# Antibody mutations at a helix-end histidine of a PqqD family protein

A histidine at the end of a helix, flanked by an isoleucine and a phenylalanine, marked the site studied here. The target was a PqqD family protein from a Gemmatimonadales bacterium, possibly one domain of it, and the binder was an antibody Fv. Every structure, and every gain, loss or tie in binding, is a computational estimate rather than a measurement.

Target sequence: MGSSTVYSRVPGIEVAPMQGESILFDPTTNRFCLLNDTAAAVWEHLANPATIEQISAELLIHFEAPAPAQVEQDVRAALEQFIELAFVAPEVAA

Starting design: VH: EVQLQQSGAELVKPGASVKLSCTSSGFSLTDSIIQWVKQRPEEGLEWIGRIDLKTNSIKYDPKFQGKATITVDTSSNTAYLQLNSLTSEDTALYYCTRLDVPKGDIFHYWGQGTLVTVSA VL: DIQMTQSPASLSASVGETVTITCRASGNIANLLSWFQQKQGKSPQLLVYSASRLADGVPSRFSGSGSGTQYSLKINSLQPEDFGTYYCQHLRGSPRTFGGGTKLEIK

Modelled complex:
Amino acid sequence: MGSSTVYSRVPGIEVAPMQGESILFDPTTNRFCLLNDTAAAVWEHLANPATIEQISAELLIHFEAPAPAQVEQDVRAALEQFIELAFVAPEVAA
Amino acid sequence: EVQLQQSGAELVKPGASVKLSCTSSGFSLTDSIIQWVKQRPEEGLEWIGRIDLKTNSIKYDPKFQGKATITVDTSSNTAYLQLNSLTSEDTALYYCTRLDVPKGDIFHYWGQGTLVTVSA
Amino acid sequence: DIQMTQSPASLSASVGETVTITCRASGNIANLLSWFQQKQGKSPQLLVYSASRLADGVPSRFSGSGSGTQYSLKINSLQPEDFGTYYCQHLRGSPRTFGGGTKLEIK
């Protein structure tokens, strides 16, 4: 689960707009990811390190996401995809 | 510490408009939600609407569409509620609240309330 | 829009008793439910957030529970300072409606 785990952006990932959506791009690996609304919100929230609970609460309270049971699953899926692409990393406790 | 200070009581005539203010201390309003709540003397709490300063969005309960207008002046950390076309049903205590959602916790602060009395 | 049905509307109880107040939401609110206490002549104050988490400084005799559409506030060993009016509010979407309130009176 990792719900207490803090996640942060990997430095150097670029954002490009695409017809009302965004693409994340890593120029050092040539990997990219098209952001749907949930993934874009997750990425934006990670301008500061955050846990799944923090991101989910933001989506439900600030963005009024329409499907609360689905929100945590979508946040987790977005983070898993970002981690696989090396766009996001968990912070290791010092 | 966050404190919300609301403007003083208002005595107004039917058909008039009034603008209430709510000033927040302990400022970091860029991530805050400011809400307005109505309470008639013998009644419960009614949510009027909110302005979300993180998303720059404003939402109202449909019952207050056209009656209420919420604005914020971030330079003075002050939120406003304007009430139009006042009737006796608008006589109530009006609260502002501030909602902060840091790190999955919820902090919900209330102002002291502003009494609006609509009387001929 | 999500409607909140709060019960009972009023409740009389003696000091030392345990009371339970309930709120039912017309749709899933994902535990985004707050409980407030309003004493006579005062602003409401937060007691519980996220259905079950106590706000700072709230005595442990208060507890919240529930999930989905059904939520409860329990007050164990009622004290004289606990009487007043209690409200729930959901934070799932907008409008962020309140329950109708429960006036808790000392018998």

Binder residues carry the prefix HC (heavy chain) or LC (light chain), numbered sequentially along each chain; unprefixed residues belong to the target. Each variant was made from, and compared with, the best design so far, called the incumbent.

## 1. HC I33Y

HC I33, in CDR-H1, packed against the target histidine, H62. With tyrosine in its place, binding was predicted to be poorer. The variant could not be placed on the target with confidence, perhaps because the larger ring crowded the histidine's surroundings. The starting design remained the incumbent.

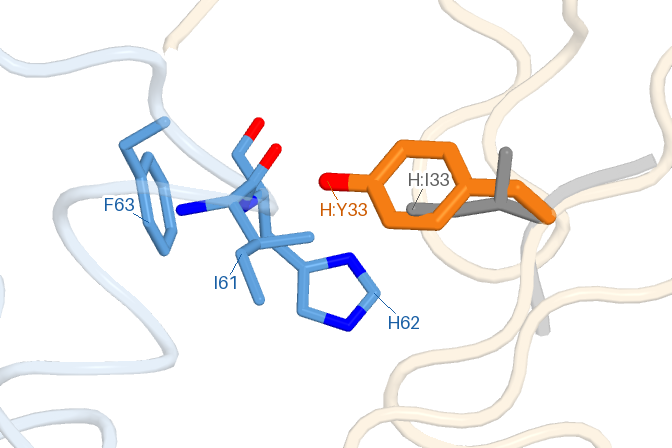
HC I33Y laid onto the earlier design's pose near I61, H62 and F63, with the old side chain gray, the new one orange and target residues blue. In every panel, a dashed line is a polar contact in that particular model; a bond that most other predictions lack is treated as absent in the text.

## 2. HC V101T/K103P and LC R92V

In CDR-H3, HC V101 packed on I61 and HC K103 grazed Q54. In CDR-L3, LC R92 lay against P68 and hydrogen-bonded to the P66 backbone. The variant's modelled grip was tighter than before, and it became the incumbent.

HC T101 kept the I61 contact and added hydrogen bonds to E58 and H62, as suits a side chain shaped like valine but bearing a hydroxyl. HC P103 rested on N48, while LC V92 made only glancing contacts and LC R96 lost its salt bridge to E64. The threonine's bonds plausibly helped, although this variant could not apportion credit.

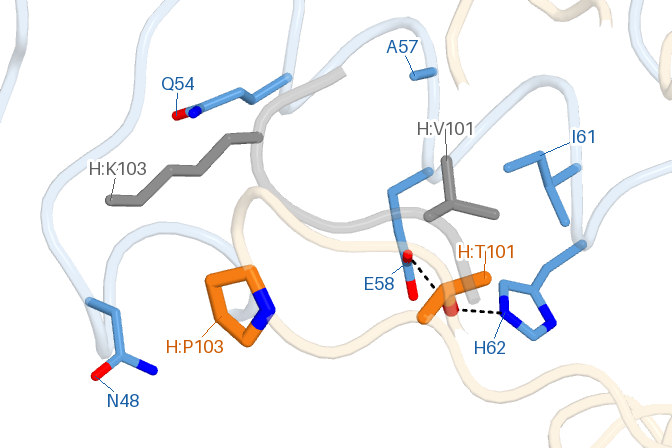
HC V101T/K103P with N48, Q54, E58, I61 and H62.

## 3. HC T55Y

HC T55, in CDR-H2, packed on H62 and F63. The mutation to tyrosine was predicted to be neutral for binding and was not retained. The ring touched the same residues, suggesting that there was room for it but that bulk alone added little.

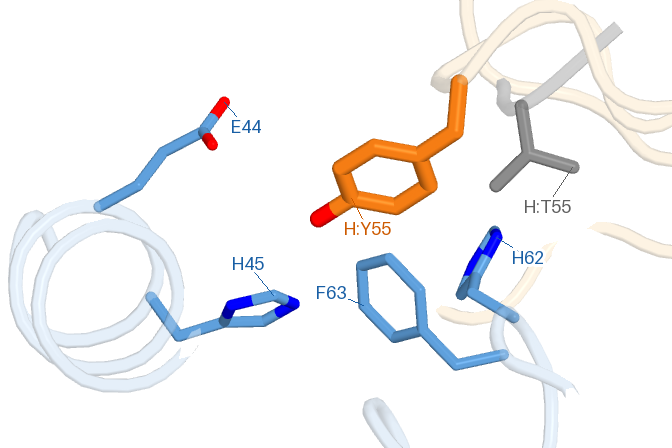
HC T55Y with E44, H45, H62 and F63.

## 4. HC T101V/H108Q and LC R96H

HC T101 bonded to E58 and H62, whereas HC H108 had no stable contact. LC R96, in CDR-L3, packed on I61 and hydrogen-bonded to its backbone. Computed affinity roughly matched that of the incumbent, which stayed.

HC V101 kept only the I61 packing, and neither of the other new residues engaged the target. HC R50 picked up a bond to the I61 backbone and LC L91 packed on that residue, which may have offset the losses.

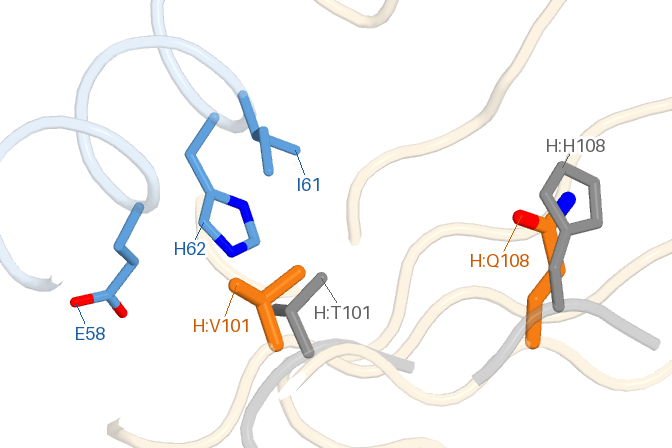
HC T101V/H108Q with E58, I61 and H62.

## 5. HC D31E and LC A30T/R96T

HC D31, in CDR-H1, skimmed H62; LC A30, in CDR-L1, packed on P68; and LC R96 held I61. Predicted binding by the variant trailed that of the incumbent.

The first two replacements behaved like their predecessors, but LC T96 fell out of contact and LC N28 left P68. Losing the arginine's reach may have mattered, yet HC R50 stepped in as it had in variant 4, so the contacts did not fully explain the decline.

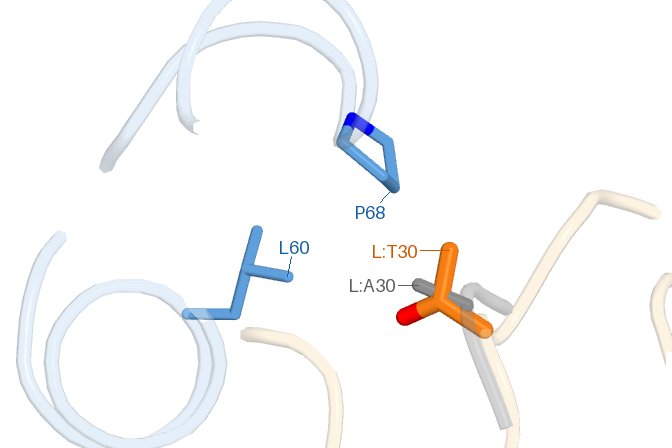
LC A30T with L60 and P68.

## 6. LC R53I

LC R53, in CDR-L2, made no lasting contact with the target. No effect on affinity was expected from its replacement by isoleucine, and the incumbent stood. The isoleucine was equally detached, so this position probably lay outside the working interface.

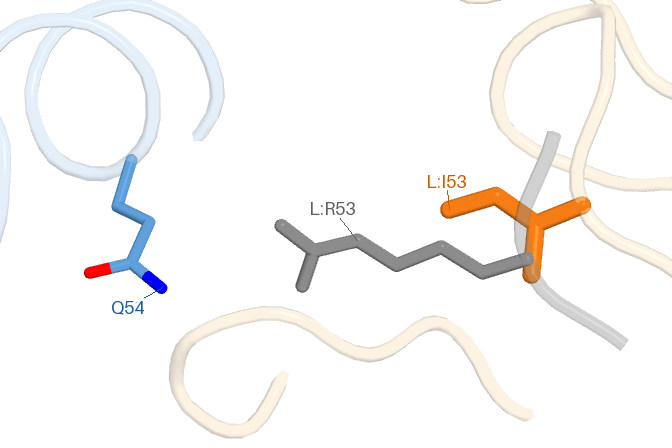
LC R53I with Q54.

## 7. HC D52N/T55K/P103G

HC D52, in CDR-H2, packed on and hydrogen-bonded to H62. HC T55 covered H62 and F63, and HC P103 touched N48. With all three mutated, binding was predicted to be poorer.

HC N52 bonded to the histidine's backbone instead, HC K55 kept only F63, and HC G103 merely brushed H45 and Q54. A carboxylate is a good partner for an imidazole NH, so a loosened hold on the ring was a likely cause, perhaps compounded by a more flexible CDR-H3.

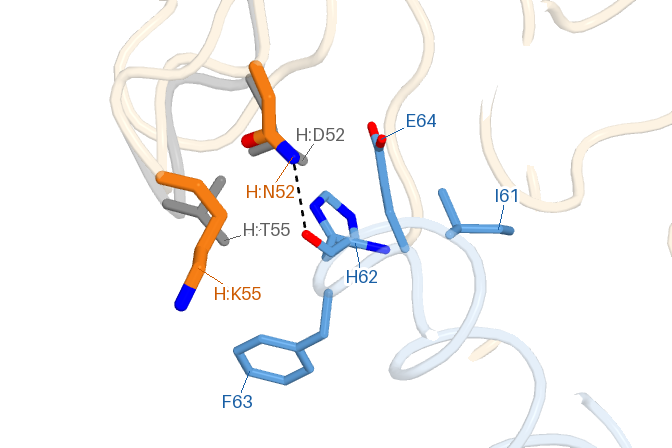
HC D52N/T55K with I61, H62, F63 and E64.

## 8. HC T101Q and LC N31H/R96V

HC T101 linked E58, I61 and H62, LC N31 in CDR-L1 grazed E53, and LC R96 held I61. The variant's computed grip was far looser than before.

No reliable complex emerged. Glutamine may have been too long for the threonine's niche, and valine could not donate the arginine's hydrogen bond, but neither mutation was tested alone.

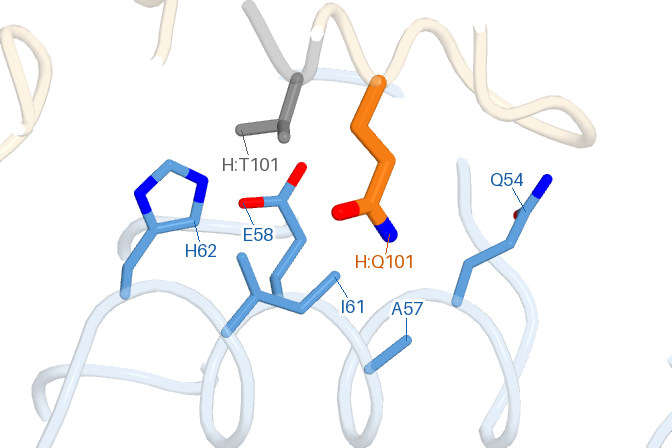
HC T101Q with Q54, A57, E58, I61 and H62.

## 9. HC I33F/G104M and LC L32Y

HC I33 lay on H62, and HC G104 in CDR-H3 just reached Q54. LC L32, in CDR-L1, packed on A57, L60 and I61. The combination was predicted to be strongly unfavorable for binding.

Its orientation on the target was uncertain. Every mutation added volume next to the same helix, making crowding a reasonable inference.

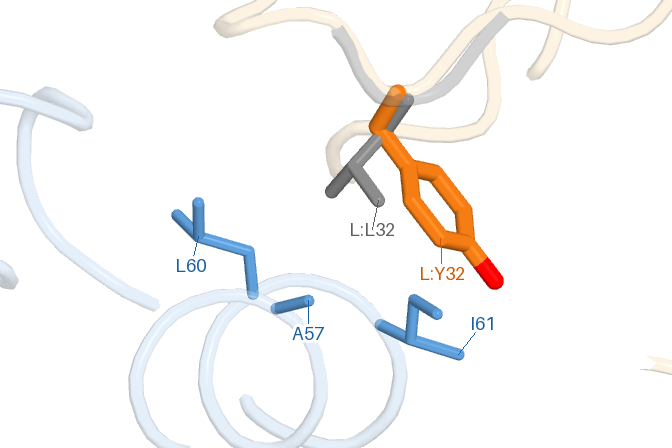
LC L32Y laid onto the earlier design's pose near A57, L60 and I61.

## 10. HC T101V/F107L and LC V92R

HC T101 bonded to E58 and H62, HC F107 had no steady contact, and LC V92 lightly touched L60 and P68. Modelled affinity decreased relative to the incumbent.

LC R92 recovered its original contacts, and the salt bridge from LC R96 to E64 returned. HC V101, however, packed on E58, I61 and H62 without hydrogen bonds. That loss may have outweighed the recoveries, though HC L107, still away from the target, could have disturbed the loop.

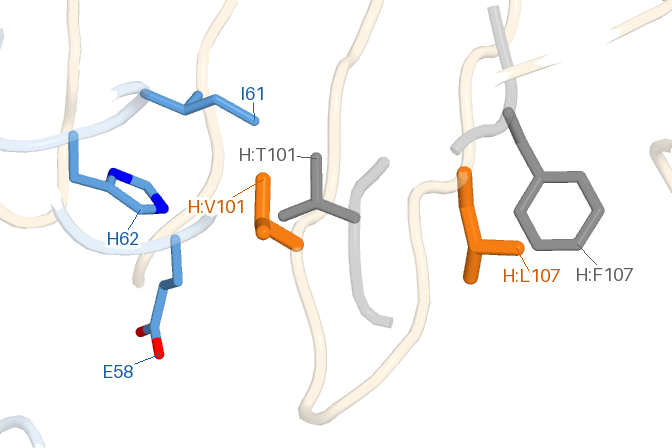
HC T101V/F107L with E58, I61 and H62.

## 11. HC D52G/T55G and LC L91V

HC D52 and HC T55 both pressed on H62, while LC L91 in CDR-L3 skimmed L60 and I61. The variant's expected binding fell behind that of the incumbent.

HC G52 lost contact, HC G55 only grazed H62 and F63, and LC V91 resembled the leucine. Stripping away side chains that cradled the histidine was the likeliest cause.

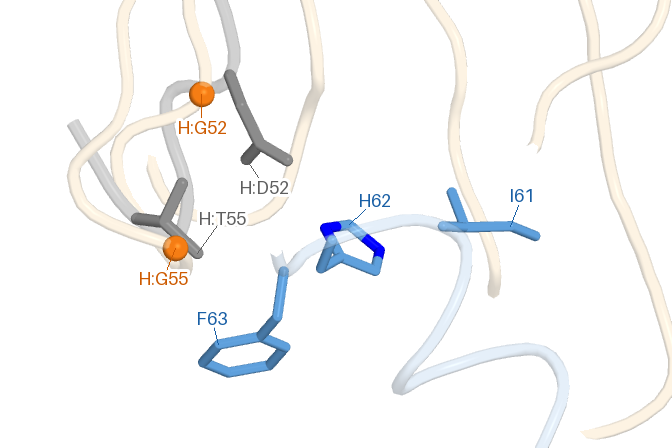
HC D52G/T55G with I61, H62 and F63.

## 12. HC P102Q

HC P102, in CDR-H3, had no persistent contact with the target. The predicted effect of glutamine on affinity was beneficial, and this variant became the incumbent.

The backbone of HC Q102 hydrogen-bonded to E58. Proline lacks an amide hydrogen, so its removal may have mattered more than the glutamine side chain. HC P103 now packed on H45, and HC K54 exchanged its salt bridge with E58 for one with E44, also bonding to H45.

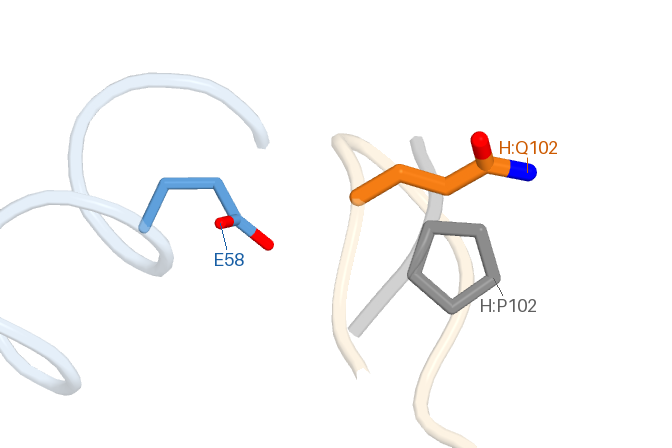
HC P102Q with E58.

## 13. HC D52I/T55I and LC A30L

HC D52 bonded to H62, HC T55 packed on H62 and F63, and LC A30 touched P68. With these three hydrophobic replacements, binding was predicted to be much poorer.

The model gave no trustworthy arrangement. Depriving the histidine of its carboxylate partner was a plausible cause, in keeping with variants 7 and 11.

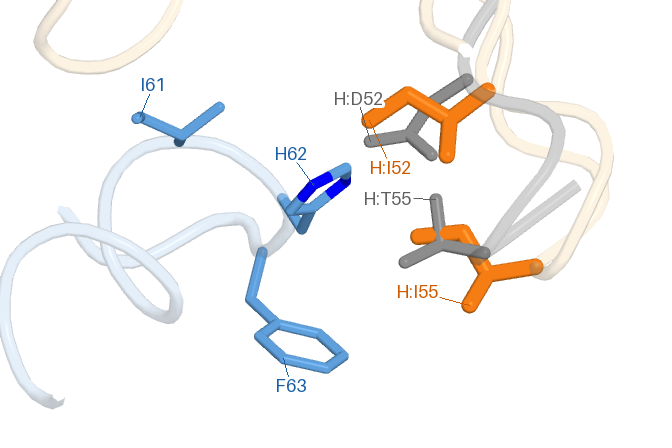
HC D52I/T55I laid onto the earlier design's pose near I61, H62 and F63.

## 14. HC T101V

HC T101 packed on I61 and hydrogen-bonded to E58 and H62. With this position alone reverted, the modelled grip was looser than before.

Valine packed on E58 and I61 but formed neither bond. HC Q102 also released E58, and HC K54 swung back to E58 from E44 and H45. The hydroxyl therefore appeared to support a wider polar network, although variant 4 suggested that other changes could mask its loss. Threonine stayed.

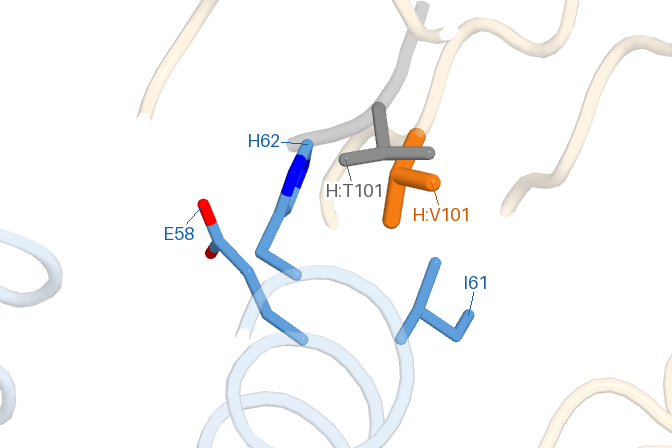
HC T101V with E58, I61 and H62.

## 15. HC I33Y/D52Q and LC R96I

HC I33 and HC D52 both contacted H62, and LC R96 held I61. The combination was computed to be unfavorable for binding.

This time HC Y33 could be placed, packing on and hydrogen-bonding to H62. However, HC Q52 scarcely reached the histidine, HC K54 and HC T55 no longer packed on it, and LC I96 was disengaged. The tyrosine seemed to fit only at the expense of its neighbours.

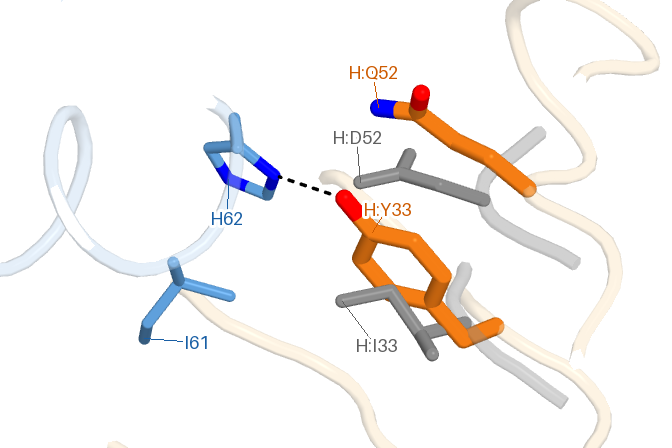
HC I33Y/D52Q with I61 and H62.

## 16. HC T55Y and LC A30Y/G93N

HC T55 packed on H62 and F63, LC A30 packed on P68, and LC G93 in CDR-L3 grazed L60. Predicted affinity increased, and the variant became the incumbent.

HC Y55 kept the earlier packing and hydrogen-bonded to H45. LC Y30 spread over L60, P68 and A69, bonding to the A69 backbone, while LC N93 lay on E64 and A65, bonding to the A65 backbone. HC R50 also engaged the backbone of I61 and H62.

Larger side chains with polar tips seemed to suit this rim and its accessible main chain. HC T55Y alone had been neutral on an earlier incumbent, which hinted at a light-chain contribution without isolating it.

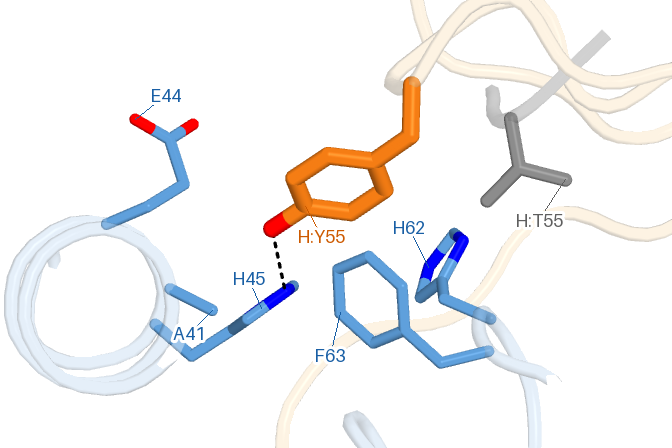
HC T55Y with A41, E44, H45, H62 and F63.

## 17. HC G104L

HC G104 made only slight contact with Q54. With leucine there, predicted binding trailed far behind that of the incumbent.

The leucine packed on Q54, but HC Q102 lost E58, HC P103 lost H45, and HC K54 lost its salt bridge to E44. Glycine probably allowed a close approach or a loop conformation that bulkier residues disrupted, consistent with the methionine in variant 9.

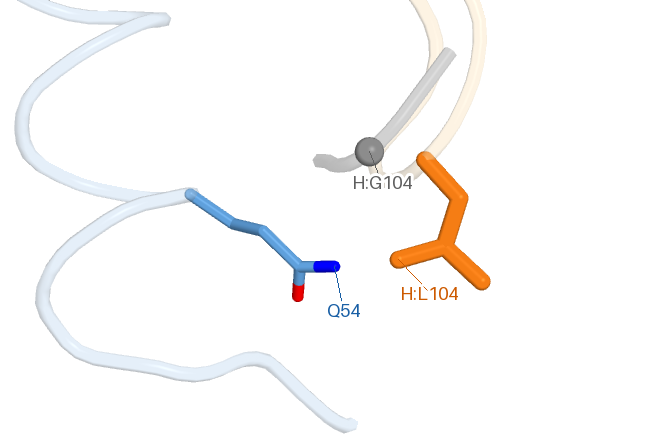
HC G104L with Q54.

## 18. HC D52P/K54R/D105N

HC D52 bonded to H62. HC K54, in CDR-H2, packed on E44, H45 and H62 and formed a salt bridge with E44, while HC D105 in CDR-H3 skimmed E58. The expected effect on affinity was detrimental.

HC P52 only brushed H62, HC R54 engaged H45 alone, and HC N105 made no stable contact. HC Q102 and HC P103 also came away from E58. Loss of the aspartate at HC 52 was again a likely contributor, though confounded by the other mutations.

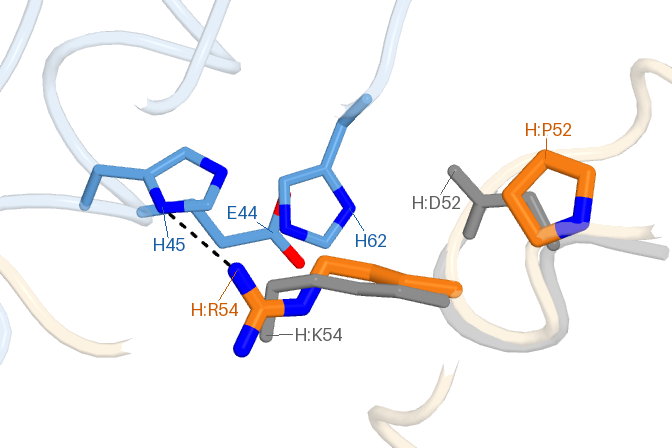
HC D52P/K54R with E44, H45 and H62.

## The resulting design

Variant 16 was the best overall, with a confidently modelled interface and far better predicted binding than the starting design. It carried HC T55Y/V101T/P102Q/K103P and LC A30Y/R92V/G93N.

Final design: VH: EVQLQQSGAELVKPGASVKLSCTSSGFSLTDSIIQWVKQRPEEGLEWIGRIDLKYNSIKYDPKFQGKATITVDTSSNTAYLQLNSLTSEDTALYYCTRLDTQPGDIFHYWGQGTLVTVSA VL: DIQMTQSPASLSASVGETVTITCRASGNIYNLLSWFQQKQGKSPQLLVYSASRLADGVPSRFSGSGSGTQYSLKINSLQPEDFGTYYCQHLVNSPRTFGGGTKLEIK

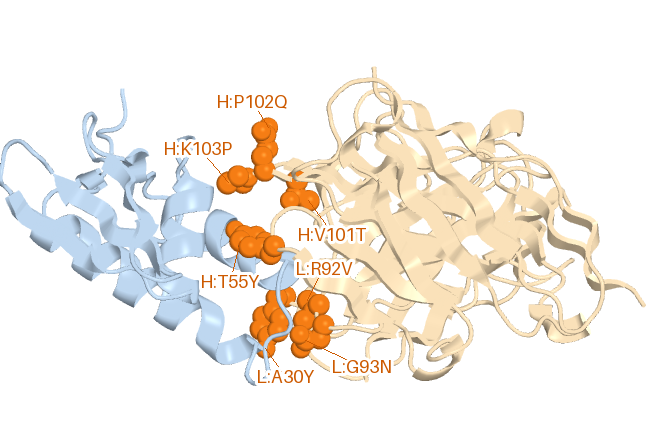
The final complex, with the target pale blue, the binder pale orange and side chains that differ from the start shown as orange spheres.

## What the target wants from a binder

The predictions favored enclosing H62 with compact packing from HC I33, a carboxylate at HC 52 and a small hydroxyl-bearing residue at HC 101 that also reached E58. A free backbone amide at HC 102 appeared to reinforce the hold on E58, and HC K54 paired with E44.

Beside this polar centre, A57, L60 and I61 took aliphatic packing from LC L32, with HC I106 adding to the cover on I61. HC R50 and LC R96 supplied long donors to the backbone at the helix end, and LC R96 also paired with E64. At the rim, the favored combination was tyrosine at HC 55 and LC 30 with asparagine at LC 93, reaching H45 and the main chain of A69 and A65.

The predictions argued against bulk at HC 104, aromatic residues at HC 33 and removal of the HC 101 hydroxyl. Every variant lacking HC D52 also fared worse, as did most lacking LC R96, although neither was mutated alone. Added contacts tended to be favored only when the network around H62 and E58 survived.